# A nanobody against a Lactobacillus solute-binding protein

The target was a solute-binding protein family 3/N-terminal domain-containing protein from Lactobacillus, possibly a single domain of it: MTSQRKKKVAFSRSYLRNRQVLVVKKSSGIKSFDQMKGQAIGAQSGSTAQIWLDGSQKVIKPKSKVLYDTIPSAFLDLNAGRIKGILLDENYAEYYIKHEADSKSYQVILNKEVPEDLFAVGMRKSDKNLKKKINQALAELQANGTLAKINQKWFGQKSNYLGKVD

The starting nanobody, numbered sequentially along its chain: QVKLEESGGGLVQAGRSLRLSCAASEHFDGLYLIGWFRQAPGKERESVAVIFMNGGRPSYADSVKGRFTISRDNAKKTLYLQMNSLKPEDTAVYYCAASPPGRINKFSWGQGTQVTVSS

The two are predicted to dock like this:
Amino acid sequence: MTSQRKKKVAFSRSYLRNRQVLVVKKSSGIKSFDQMKGQAIGAQSGSTAQIWLDGSQKVIKPKSKVLYDTIPSAFLDLNAGRIKGILLDENYAEYYIKHEADSKSYQVILNKEVPEDLFAVGMRKSDKNLKKKINQALAELQANGTLAKINQKWFGQKSNYLGKVD
Amino acid sequence: QVKLEESGGGLVQAGRSLRLSCAASEHFDGLYLIGWFRQAPGKERESVAVIFMNGGRPSYADSVKGRFTISRDNAKKTLYLQMNSLKPEDTAVYYCAASPPGRINKFSWGQGTQVTVSS
Repeated sequence: MTSQRKKKVAFSRSYLRNRQVLVVKKSSGIKSFDQMKGQAIGAQSGSTAQIWLDGSQKVIKPKSKVLYDTIPSAFLDLNAGRIKGILLDENYAEYYIKHEADSKSYQVILNKEVPEDLFAVGMRKSDKNLKKKINQALAELQANGTLAKINQKWFGQKSNYLGKVD
Repeated sequence: QVKLEESGGGLVQAGRSLRLSCAASEHFDGLYLIGWFRQAPGKERESVAVIFMNGGRPSYADSVKGRFTISRDNAKKTLYLQMNSLKPEDTAVYYCAASPPGRINKFSWGQGTQVTVSS
């Protein structure tokens, strides 16, 4: 009974999406998670990417997993060819690649079977007028680019994503 | 910052069971995740079992699936790891870890509890 009452929460449109992505060099020719089979893959130690790689994953079967304290260290190895891909958060990947001088040399690969995390404003289901106002404000922030600035400032993830109205 | 304290480690024979506990200083509701990691001598720390607060099934490392079960008691702010059919390769320091508020990949760590599995 108590757990069922905790489901009395309504949510706004999601204003941030985070999921794991695979970053490879374009020169590698890798275009899918499946093509990482038998290759070395990097991830940050103590990250959700590491958790995903440690679990049973039928989408990626790498030969080895290399853990890094920092994402820049993983990119150095990727550039040197010591690993063939990096698994990391989508928004982190986009932020980091944008700040690299040779950002055009990387490919970001998605996979539908990787779970995504959605961030939204929670409120009481009875607050339907508030929900409409919040959704309208989110749409305005997306349209003028402010949503991306807010997500960068507070989450380190410059993203203008906005989920659809359900 | 959430504080985490592990307990329940010790010496145990292979094939036996052990239950680890992790006491948290705060309710789990504000966390993104909480879970167990382990580090064997000379090896990198690896995830063992993790609960994500957005729901879904716990994530388990392939090496422990079917043998280990993660669970929690929200009222006691306590995370558990039931470890059955223990093997010598399960010998490690076991750490409780949680994501801090506002950062998905910034974990708070306990000090660890030693588990030693003898043949």

All structures and binding effects here are model predictions, and experiments might show otherwise.

## The CDR2 and CDR3 loops

The first round paired N54S in CDR2 with I104H in CDR3. Binder Asn54 had hydrogen-bonded to target Asp117, and binder Ile104 had rested on target Phe119. With both mutations, the binder was predicted to bind more avidly, and it became the parent sequence. In a shifted pose, Ser54 bonded to the backbone of target Glu116, while His104 bonded to target Asn18 and lay against Thr48. Binder Tyr32 lost its bond to target Asp117. Neither mutation could be credited separately.

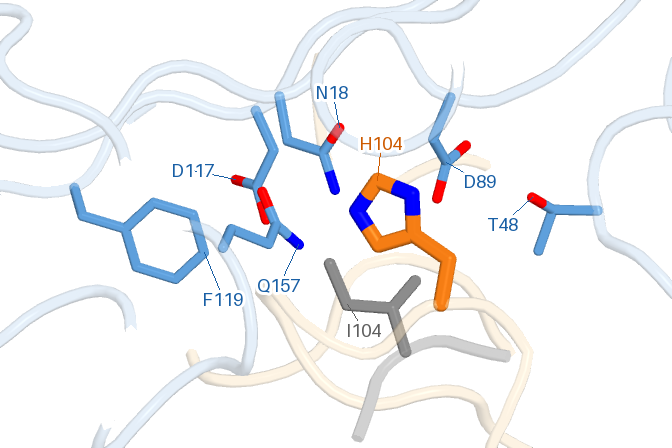
I104H near target Asn18, Thr48 and Phe119, with the old side chain gray, the new one orange and target residues blue. Each close-up shows one of several predicted models, with close polar atoms joined by dashes; the discussion ignores those that don't recur across predictions.

Next, P58L replaced a CDR2 proline that only grazed target Ser56. The variant gained a great deal of predicted affinity and was carried forward. Leu58 made no lasting target contact, but the pose moved: binder Tyr32 now hydrogen-bonded to target Asn18 and Asp117 and packed against Phe119. Removing the proline's backbone constraint may have let the binder settle differently.

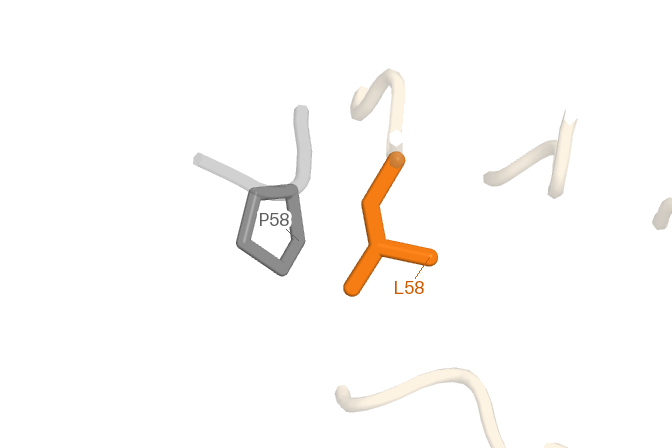
P58L, with no target residue close enough to draw.

V50Y and R103E followed. Binder Val50 had packed against target Ile51, and binder Arg103 had skimmed target Phe155, Gly156 and Gln157. This form performed worse than the parent sequence in the model and was dropped. Tyr50 still met target Ile51, and Glu103 just reached target Tyr92. Either added bulk or charge reversal could have been responsible; the contacts did not say.

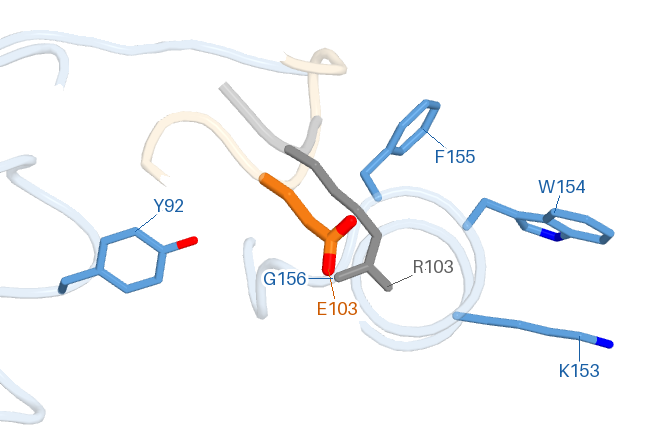
R103E near target Tyr92, Trp154 and Phe155.

## CDR2 beside target Pro115 and Asp117

S54R lengthened a binder serine that had only light contact with target Met1, Asp117 and Leu118. The variant was computed to be about as good a binder as the parent sequence, which stayed in place. Arg54 hydrogen-bonded to the backbone of target Leu118, but this bond brought no evident benefit.

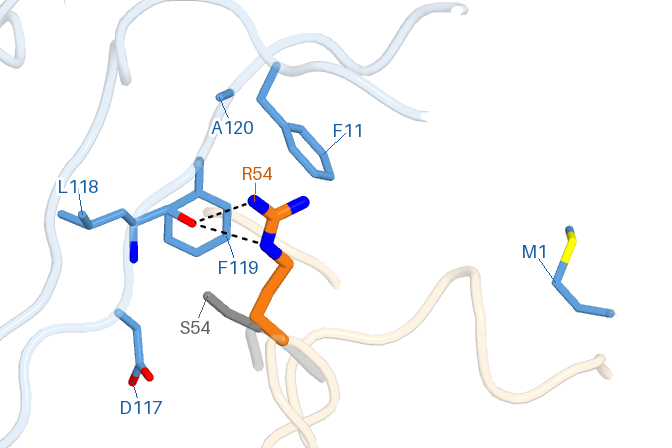
S54R near target Asp117, Leu118 and Phe119.

R57A truncated binder Arg57, which lay against target Pro115 and formed a salt bridge with Asp117. The predicted verdict on binding was strongly unfavorable, and the mutation was discarded. No reliable placement of the binder emerged. Alanine offers neither reach nor charge, so this lone change suggested that the arginine anchored CDR2.

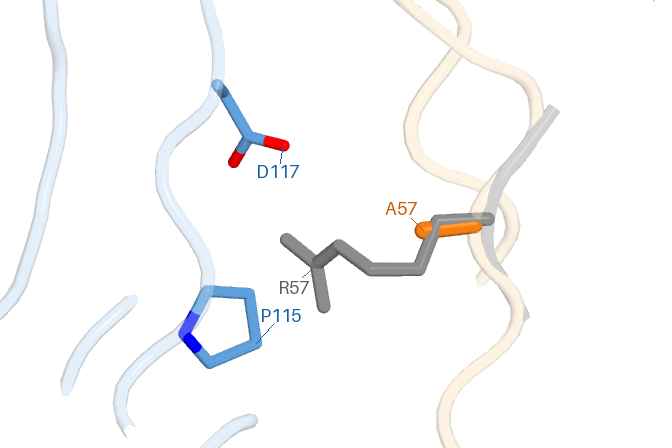
R57A laid onto the earlier design's pose, beside target Pro115 and Asp117.

The next round combined M53L, R57Q and R103K. In the binder, Met53 had no persistent contact, Arg57 held its salt bridge, and Arg103 brushed the target around Phe155. Swapped into the parent sequence, these mutations severely impaired modelled binding and were not kept. Gln57 retained target Pro115 and bonded to Trp52 and the Glu113 backbone, while Leu53 and Lys103 touched little or nothing. The pose shifted, pulling binder Tyr32 from its partners. Neutral hydrogen bonds apparently did not replace the salt bridge, though the other mutations may have contributed.

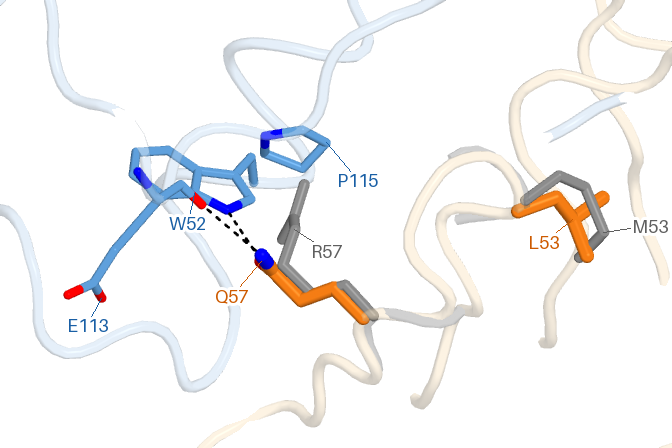
R57Q and M53L near target Trp52, Glu113 and Pro115, with the old binder laid onto the new pose.

R57I and P101I then changed the same arginine and a CDR3 proline that packed against target Phe119. With this pair, the binder was expected to bind less avidly, so the parent sequence stood. Ile57 hardly reached target Pro115, Ile101 met target Phe155, and binder Tyr32 left target Asp117 and Phe119 as the pose moved. A new bond from binder Ser54 to target Asp117 may have softened the loss of the salt bridge.

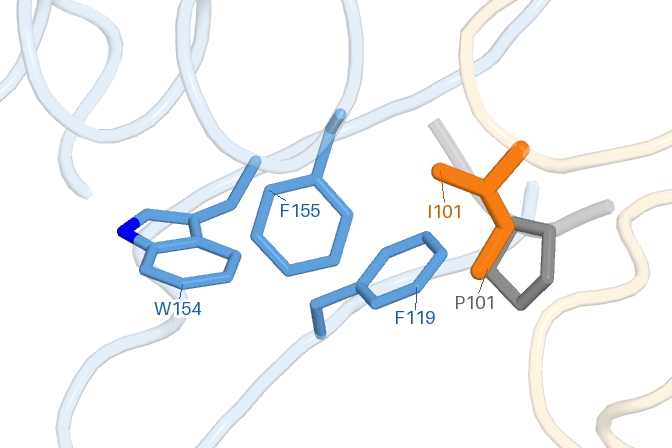
P101I near target Phe119, Trp154 and Phe155.

## The binder's aromatic side chains

Y32V was tried with P101W. Binder Tyr32, in CDR1, had bonded to target Asn18 and Asp117, and both it and Pro101 had packed against target Phe119. The variant roughly kept its predicted affinity and was not adopted. Val32 retained only the Phe119 contact, while Trp101 lay against target Tyr15, Trp154 and Phe155. The added aromatic packing may have offset the missing hydrogen bonds.

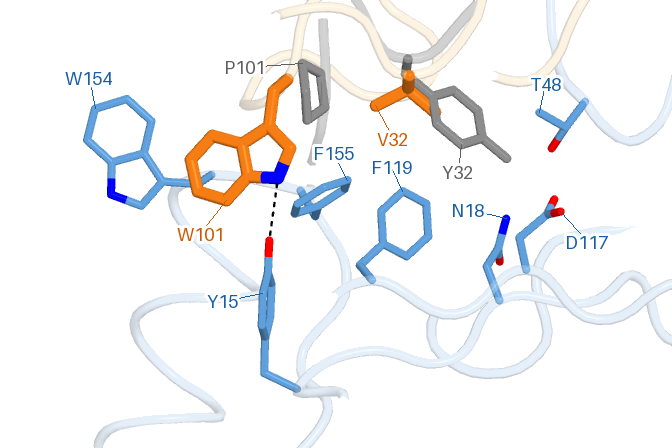
Y32V and P101W near target Asn18, Asp117, Phe119, Trp154 and Phe155.

Y32K alone replaced that same tyrosine, with its contacts to target Asn18, Asp117 and Phe119. This form performed far worse than the parent sequence in the prediction and was set aside. The model could not dock it with confidence. Despite the nearby acid, a flexible, charged lysine probably suited target Phe119 less well than tyrosine or valine.

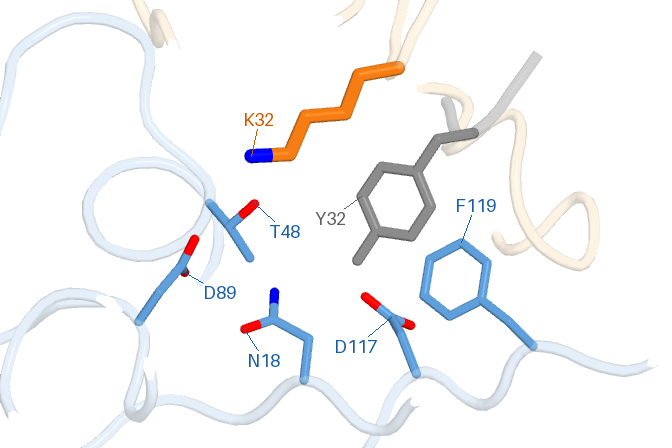
Y32K near target Asn18, Asp117 and Phe119.

F52D and G56P came together in CDR2, where binder Phe52 leaned on target Ile51 and binder Gly56 made no regular contact. The variant was predicted to be a much worse binder than the parent sequence and went no further. Its position on the target was uncertain. Aspartate would put a charge against a hydrophobic side chain, and proline could distort the loop; either might have sufficed.

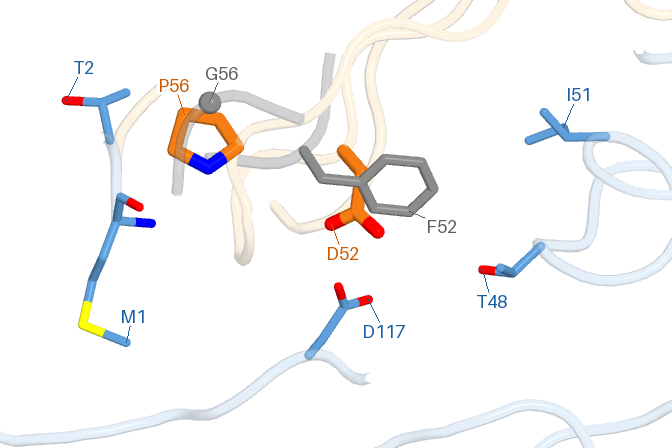
F52D and G56P near target Thr48, Ile51 and Asp117.

S59D accompanied F107Y. Binder Ser59 had grazed target Ile51, while binder Phe107 covered target Gly46, Ser47 and Ile51. For this pair, the computed verdict on binding was very unfavorable, and neither mutation was retained. No trustworthy complex was obtained. Both added polarity near target Ile51, which may have been costly to bury.

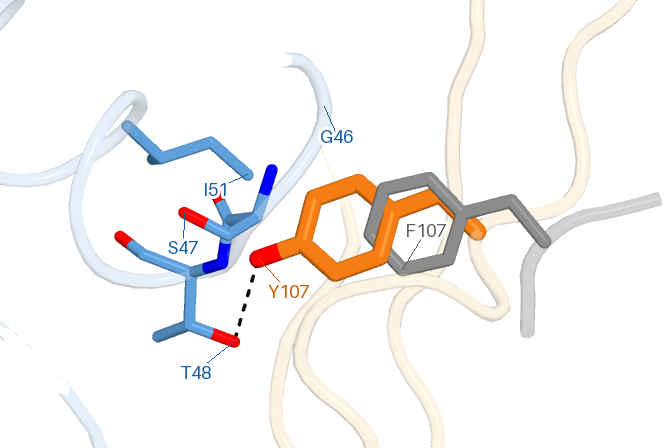
F107Y near target Gly46, Ser47 and Ile51.

R57Y and F107L altered the binder arginine bridging to target Asp117 and the phenylalanine covering target Gly46, Ser47 and Ile51. Introduced into the parent sequence, they greatly weakened predicted binding and were rejected. In a displaced pose, Tyr57 lay against target Trp52 and Gln57, Leu107 scarcely reached target Ile51, and binder Tyr32 lost its usual partners. The missing charge and the reduced packing probably both mattered, but were not separated.

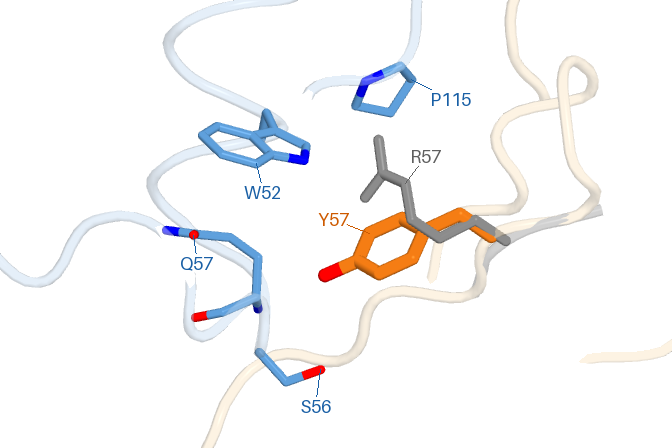
R57Y near target Trp52, Gln57 and Pro115, with the old binder laid onto the new pose.

## CDR3 positions 101 and 104 and the other loops

Another round combined D29Q, S54R and H104I. Binder Asp29 had formed a salt bridge with target Arg5, Ser54 had sat loosely near target Asp117, and His104 had touched target Asn18 and bonded to Gln157. With these mutations, the binder was predicted to bind more avidly and became the new parent sequence. Gln29 made no stable contact, Arg54 packed against target Phe119 as binder Pro101 left it, and the restored Ile104 met target Tyr92. S54R alone had been neutral, so the gain probably required at least one of the others.

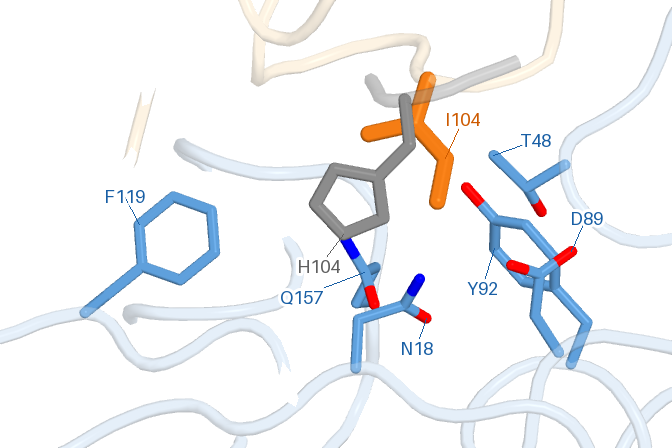
H104I near target Asn18, Tyr92 and Gln157.

F52V and P101T replaced the binder residues now resting on target Ile51 and Phe155, respectively. The variant lost much of its predicted affinity and was dropped. Val52 left target Ile51 and only brushed Asp117, while Thr101 moved to target Phe119. As with F52D, losing the ring against Ile51 was a plausible cause, though again a second mutation was present.

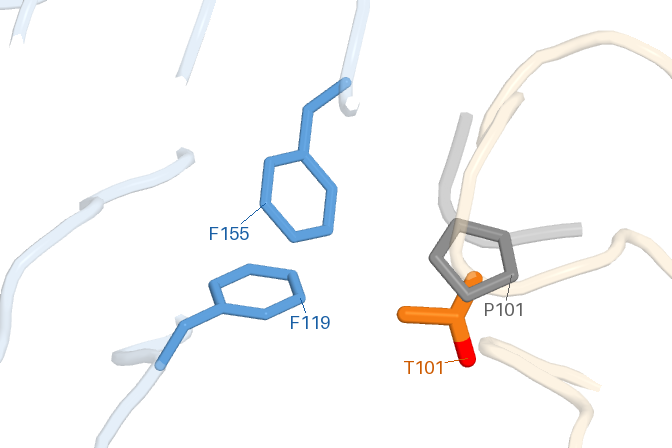
P101T near target Phe119 and Phe155.

I104P changed the binder isoleucine lying against target Tyr92. This form performed worse than the parent sequence in the model and was not kept. Pro104 only skimmed Tyr92 and nearby target residues, and binder Pro101 lost target Phe155. Proline probably lacked the reach of isoleucine or histidine and may have bent CDR3.

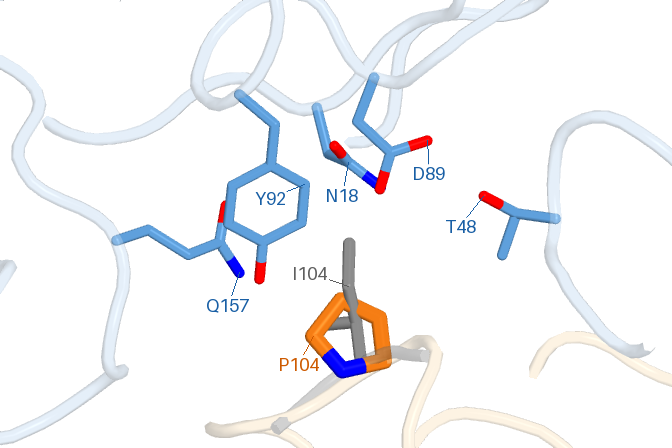
I104P near target Asn18, Thr48 and Tyr92.

## What the predictions favored

The best design carried D29Q, N54R and P58L, had a confidently modelled interface, and was predicted to bind far better than the start: QVKLEESGGGLVQAGRSLRLSCAASEHFQGLYLIGWFRQAPGKERESVAVIFMRGGRLSYADSVKGRFTISRDNAKKTLYLQMNSLKPEDTAVYYCAASPPGRINKFSWGQGTQVTVSS

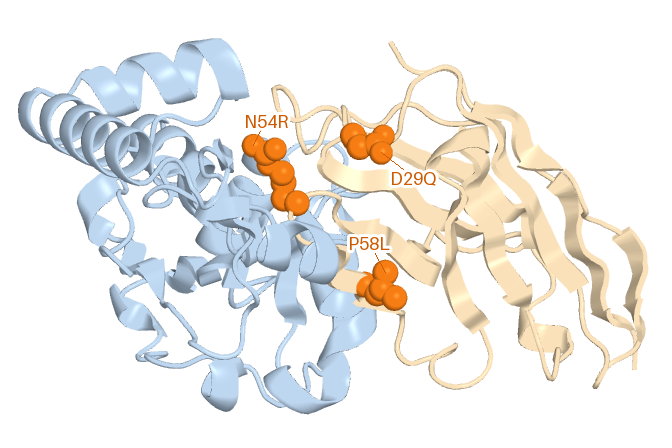
The final complex, with the target pale blue, the binder pale orange and side chains that differ from the start as orange spheres.

The predictions favored hydrophobic cover over target Ile51, supplied by binder Phe37, Val50, Phe52 and Phe107. Every variant altering the last three lost ground, although each carried another mutation. Binder Asn105 bonded to target Thr48 and Asp89, and framework Ser47 and Asp62 to target Asp54; these were never varied.

Around target Asp117, the model preferred the long, positive Arg57 of the binder, with Tyr32 bonding to the same acid and packing against target Phe119. It favored leucine over proline at binder position 58, apparently for indirect reasons. Position 54 was tolerant, position 101 accepted tryptophan alongside Y32V, and position 104 suited isoleucine or histidine.

The predictions argued against removing the charge at binder position 57, placing lysine at 32 or proline at 104, and, less certainly, putting smaller or more polar side chains against target Ile51.